Substitutions in a minibinder against an NADH dehydrogenase subunit

The target is the 30 kDa subunit of NADH dehydrogenase (ubiquinone) from Desulfuromonadales.

Target sequence: MAGEEKVQQQFVNRFPELSGSIRIVRSRRIFVDVPDQRFLEVLDYVRGELGFPILCLIVGLDEGENFGVIYILASGDGTLASLTRRIPRDEPVICSIYDRMPNSEIYERELVDMFGIHVTGLPDGSRYPLPDDWPEGQFPLRKDWTPDMLDQVEVAVNG

Starting binder sequence: GYAEEVQNIASYLMNYFRKEGEFPPEAEELLDKMYELLEKLDPFTKEILTKLVIKVEAIYYFVN

All structures and binding outcomes here are computed predictions, not laboratory measurements.

1. The first variant is Q7R+F44E. In the starting binder, Gln7 on helix 1 grazes target Pro140 and Trp145, while Phe44 on helix 3 rests against target Trp134 and Leu150. The change leaves predicted affinity about the same. Arg7 hydrogen-bonds to the backbone of target Pro140, Arg142 and Trp145, and Glu44 keeps only the Trp134 contact. A gain might offset a loss, but neither substitution is isolated. The starting design remains the current lead.

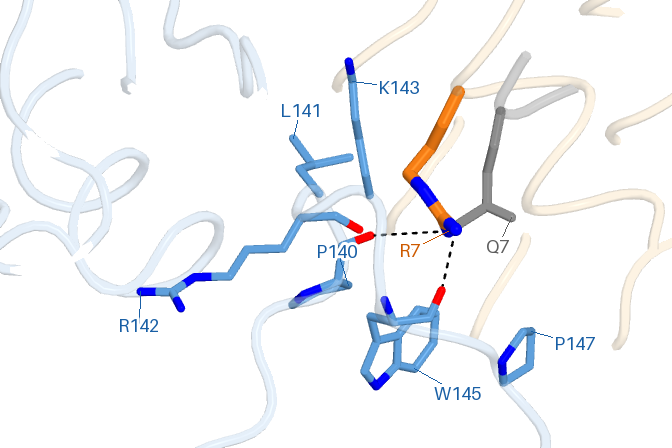
Binder Q7R, with the old side chain gray and the new one orange, near target Pro140, Arg142 and Trp145 in blue. Here and below, any dashes link polar atoms that lie close in one sampled model; the discussion ignores those that don't recur across predictions.

2. S11Y+R18E alters helix 1, where binder Ser11 brushes target Lys143, and binder Arg18 forms salt bridges with target Asp33 and Glu63, touches Thr84 and sits near the like-charged Arg86. As modeled, the pair appears to enhance binding. Tyr11 lies against target Leu61, Asp62 and Lys143 and hydrogen-bonds to the Leu141 backbone. Glu18 touches target Leu61 and pairs with Arg86, though it is close to Glu63. The added aromatic surface, the charge reversal or both may be responsible. This variant becomes the current lead.

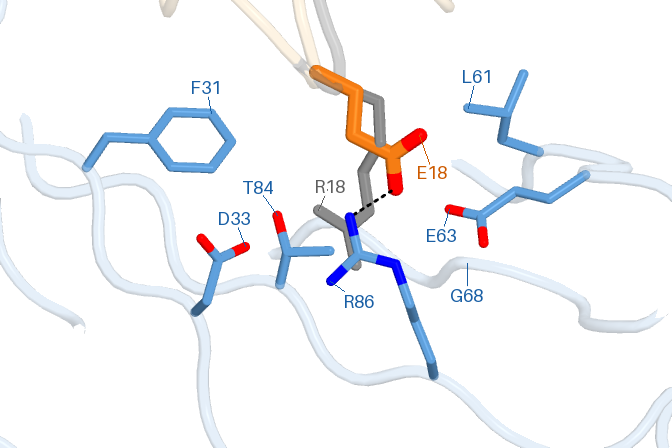
Binder R18E among target Asp33, Leu61, Glu63 and Arg86.

3. E18K reverses the binder charge that pairs with target Arg86. Predicted binding is preserved. Lys18 forms a salt bridge with target Glu63 instead, while facing Arg86. With both charges nearby, either sign probably meets attraction as well as repulsion. The current lead keeps Glu18.

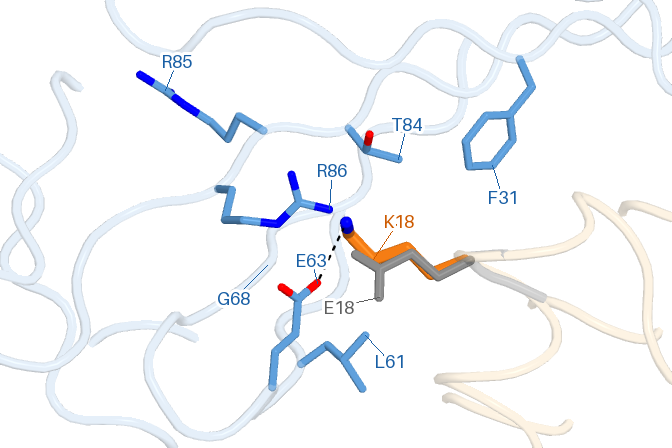
Binder E18K near target Leu61, Glu63, Thr84 and Arg86.

4. K55F replaces a lysine on binder helix 3 that forms a salt bridge with target Glu110 and hydrogen-bonds to the Ile58 backbone. The change greatly decreases predicted affinity. The binder can no longer be placed reliably, so its new contacts are unknown. A phenyl ring supplies neither a charge nor a hydrogen-bond donor, suggesting that a polar anchor is lost. Lys55 stays.

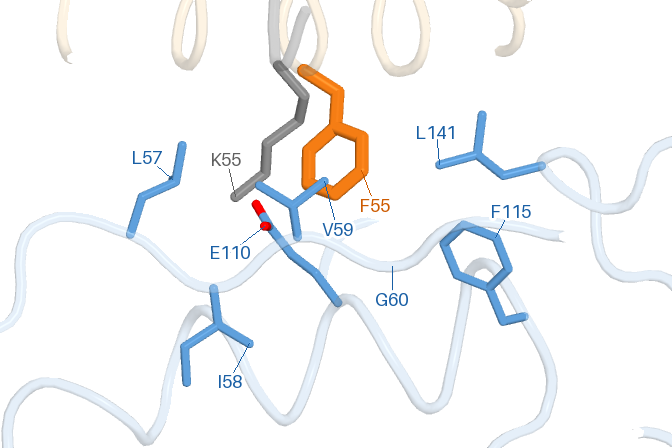
Binder K55F beside target Leu57, Ile58, Val59 and Glu110.

5. E18A trims the binder glutamate that touches target Leu61 and pairs with Arg86. Modeled binding appears essentially unaffected. Ala18 still touches Leu61, and its backbone hydrogen-bonds to Arg86. Since glutamate, lysine and alanine fare alike, charge here seems dispensable. The current lead is unchanged.

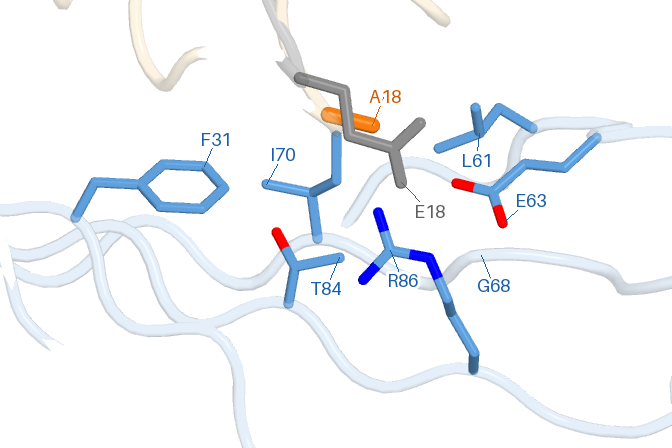
Binder E18A near target Leu61, Glu63 and Arg86.

6. Q7Y+F62S changes binder Gln7, now hydrogen-bonded to the backbone of target Trp145, and binder Phe62, which leans on target Cys56. Predicted binding is diminished. Tyr7 bonds to the backbone of target Arg142 and Lys143, while Ser62 only skims the Cys56 patch. Lost hydrophobic packing is a plausible cause, but either substitution could contribute, and neither is kept.

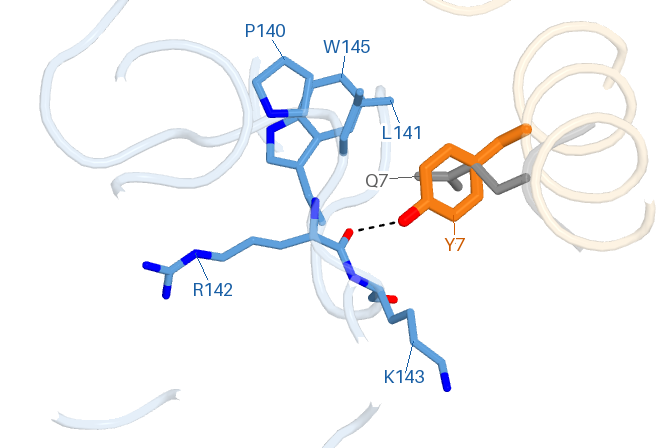
Binder Q7Y beside target Arg142, Lys143 and Trp145.

7. Q7N+Y11S shortens the binder glutamine bonded to target Trp145 and removes the ring lying against target Leu61, Asp62 and Lys143. The change decreases predicted affinity. Both new side chains scarcely reach the target. This fits a useful role for binder Tyr11, although the accompanying substitution prevents a firm assignment. The current lead stands.

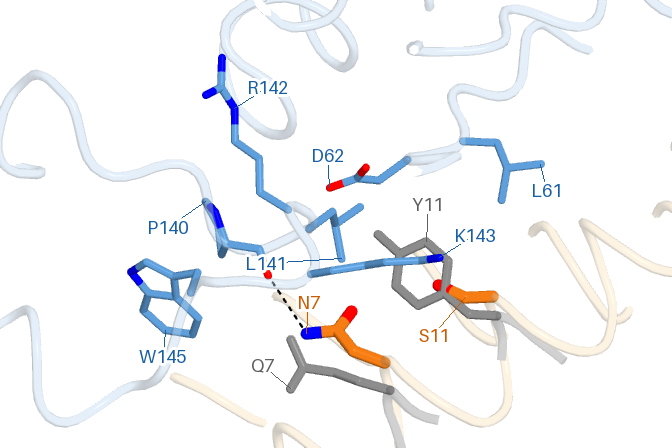
Binder Q7N+Y11S with target Leu61, Asp62, Leu141, Lys143 and Trp145.

8. F17L replaces a ring on binder helix 1 that nestles against target Phe31 and Ile70. In the model, it appears to impair binding. Leu17 keeps the Phe31 contact but loses Ile70, so the smaller side chain probably covers this hydrophobic patch less well. Phe17 is retained.

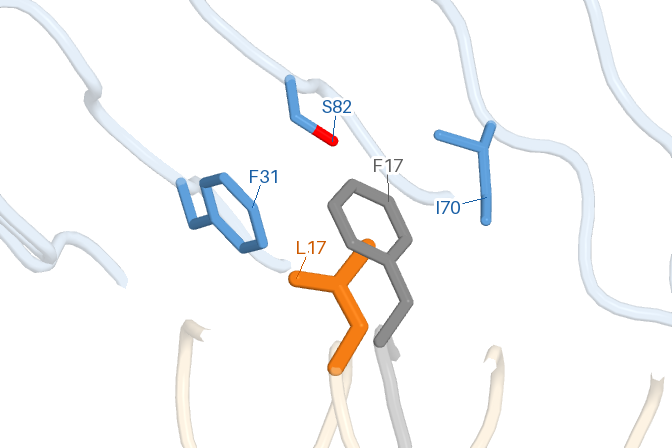
Binder F17L near target Phe31, Ile70 and Ser82.

9. F44W enlarges the binder ring resting on target Trp134 and Leu150. Computed binding is preserved. Trp44 meets the same partners, so the extra bulk apparently adds little. The current lead is unchanged.

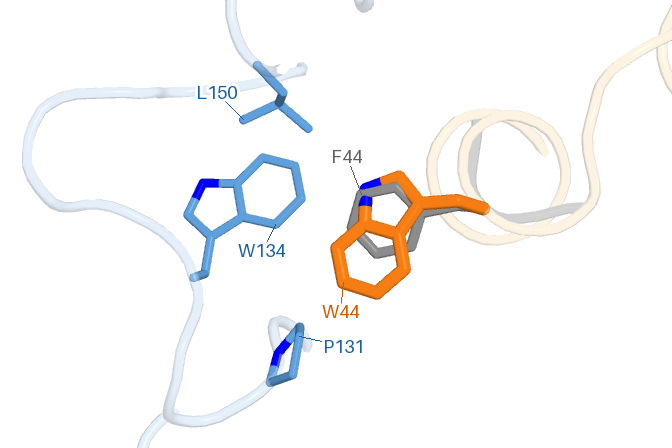
Binder F44W beside target Pro131, Trp134 and Leu150.

10. N64S changes the binder's C-terminal residue, which lightly touches target Arg26 and Arg29. The substitution does not appreciably alter predicted affinity. Ser64 is just as loosely engaged, suggesting a peripheral position, and it is not carried forward.

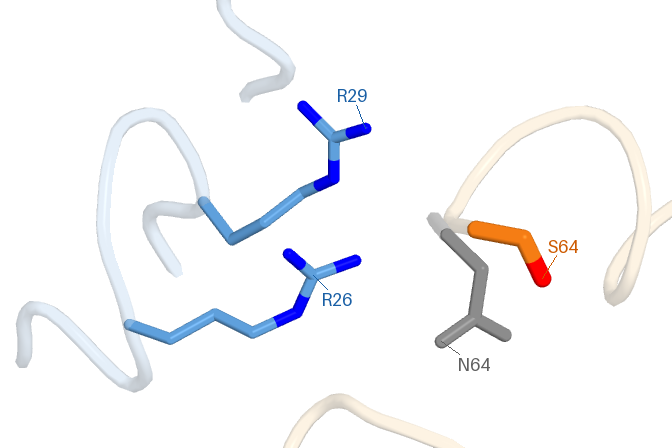
Binder N64S near target Arg26 and Arg29.

11. F44L puts an aliphatic side chain where binder Phe44 meets target Trp134 and Leu150. As modeled, it appears to enhance binding greatly. Leu44 retains only the Trp134 contact, and other contacts shift. Binder Tyr11 trades its backbone partner from target Leu141 to Asp62, while binder Glu18 and Glu22 gain packing against target Ile70 and Arg26, respectively. Binder Ala3 leaves target Pro147, and binder Gln7 loses its bond to target Trp145. The smaller hydrophobe may let the helices settle differently, since local contacts alone do not explain the gain. This variant becomes the current lead.

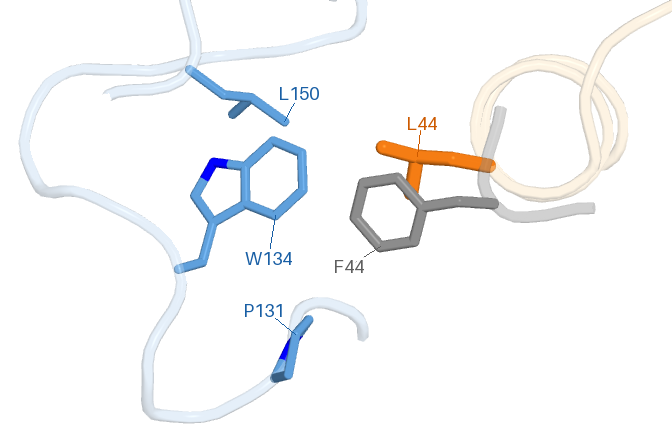
Binder F44L beside target Pro131, Trp134 and Leu150.

12. Q7R+K19E alters binder Gln7 and Lys19, which now only graze target Lys143 and Arg23, respectively. Predicted binding is sharply diminished. Arg7 hydrogen-bonds to the backbone of target Lys143 and Trp145, and the Glu19 backbone bonds to target Arg23, while binder Val63 loses its packing against target Arg29. These contacts do not readily explain so large a drop. Neither substitution is kept.

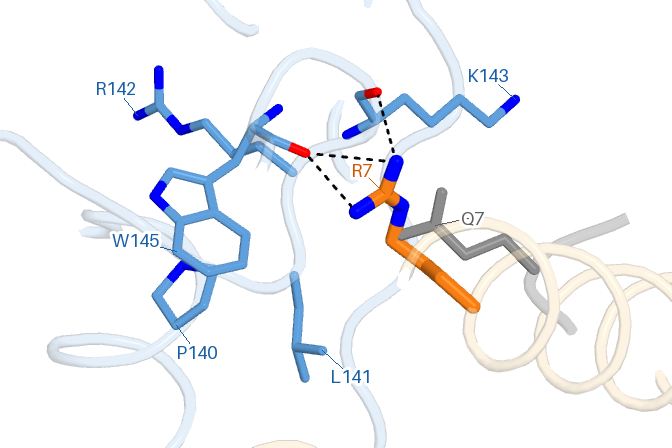
Binder Q7R near target Lys143 and Trp145.

13. F17Y+K19R changes binder Phe17, which rests on target Phe31, and binder Lys19, at the fringe of target Arg23. The pair greatly decreases predicted affinity. Tyr17 touches target Phe31, Ile70 and Ile72 and hydrogen-bonds to Ser82, and the Arg19 backbone bonds to target Arg23. However, binder Leu44 and Ile48 lose contact with target Trp134 and Met114, respectively. Accommodating the pair on helix 1 may unseat helix 3. The current lead stands.

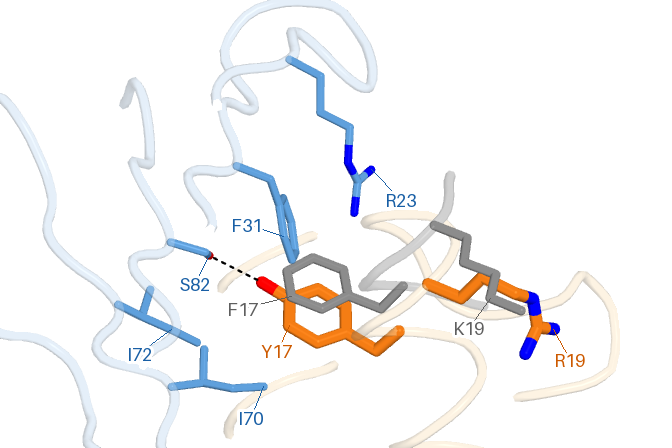
Binder F17Y+K19R with target Arg23, Phe31, Ile70, Ile72 and Ser82.

14. G1N+Q7R changes binder Gly1, which has no stable target contact, and binder Gln7, which brushes target Lys143. Modeled binding appears severely impaired. Asn1 also finds no lasting partner, while Arg7 bonds to the backbone of target Arg142 and Trp145. Being at the interface makes arginine the likelier cause, though this pair cannot establish that. Both are discarded.

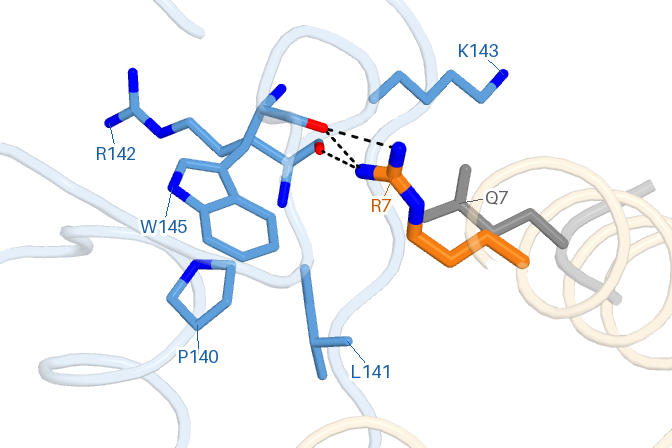
Binder Q7R near target Arg142 and Trp145.

15. Q7R alone replaces that same binder glutamine beside target Lys143. Predicted binding is greatly diminished, so this substitution could suffice to explain the losses in variants 12 and 14. Arg7 bonds to the backbone of target Trp145, and binder Ala3 and Tyr11 regain target Pro147 and Leu141, but binder Glu18 loses target Arg23 and Ile70. Arginine may draw helix 1 away from the placement reached with Leu44. Its cost may depend on context, since it is tolerated alongside F44E in the starting design. Gln7 stays.

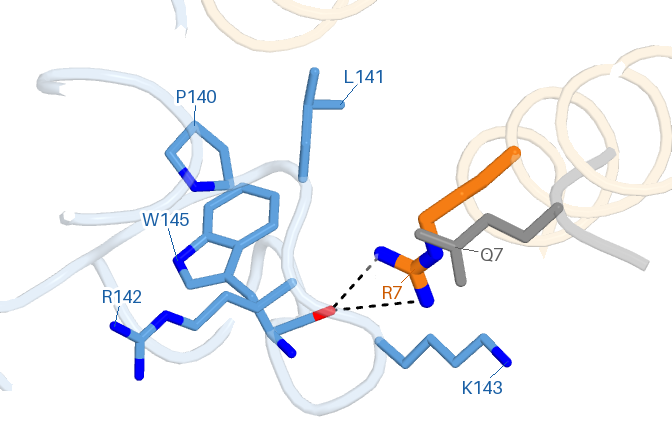
Binder Q7R beside target Pro140, Leu141 and Trp145.

16. F17I+K51L replaces binder Phe17, against target Phe31, and binder Lys51 on helix 3, against target Pro129. The change greatly decreases predicted affinity. Both contacts survive and Leu51 adds target Met114, but binder Glu18, Ile48 and Ile59 lose target Ile70, Met114 and Ile72, respectively. Removing the ring may hurt, as with F17L, and Leu51 may compete with Ile48, but the effects cannot be separated. Neither substitution is kept.

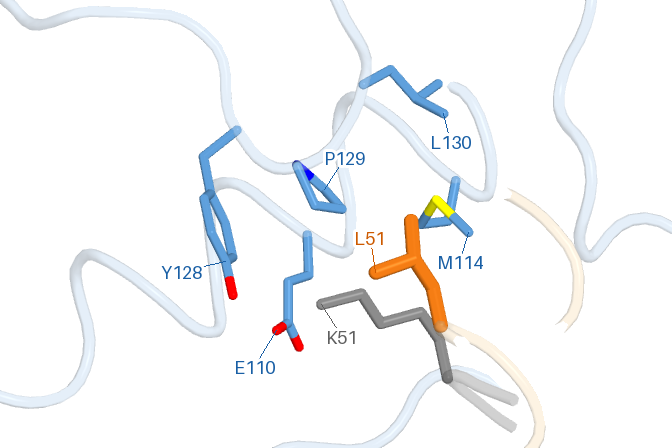
Binder K51L near target Glu110, Met114 and Pro129.

The best design overall carries S11Y+R18E+F44L and is predicted, with a confidently modeled interface, to bind far better than the starting binder.

Final binder sequence: GYAEEVQNIAYYLMNYFEKEGEFPPEAEELLDKMYELLEKLDPLTKEILTKLVIKVEAIYYFVN

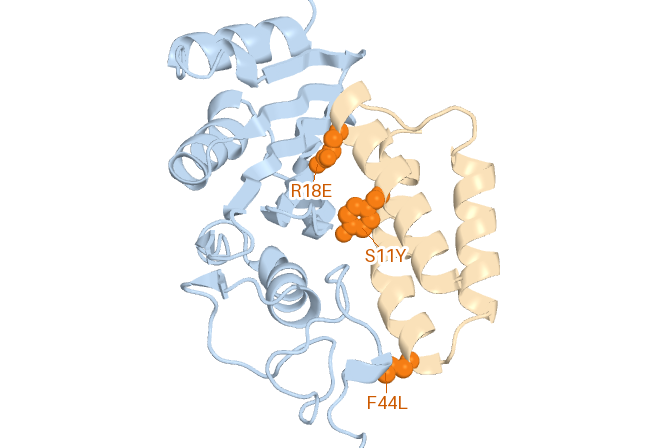
The final complex, with the target pale blue, the binder pale orange and the S11Y+R18E+F44L side chains as orange spheres.

For this target, the predictions favor hydrophobic packing from two helices, supported by a polar anchor. On binder helix 1, they favor tyrosine at 11 against target Leu61 and Lys143, though it is never tested alone, and phenylalanine at 17 against target Phe31. On binder helix 3, they favor lysine at 55 for target Glu110 and the Ile58 backbone, leucine over an aromatic at 44 beside target Trp134, and probably a large hydrophobe at 62 against target Cys56 and Leu57. Binder Met14, Ile48, Lys51, Ile59 and Val63 add packing, and binder Glu22 pairs with target Arg26, but their individual importance is untested.

Binder position 18 accepts glutamate, lysine or alanine, and position 64 accepts serine, at least with Phe44 present. The predictions disfavor phenylalanine at 55, leucine at 17, and arginine at 7 once Leu44 is in place. They also give little reason to pursue an extra hydrogen bond when it costs packing elsewhere.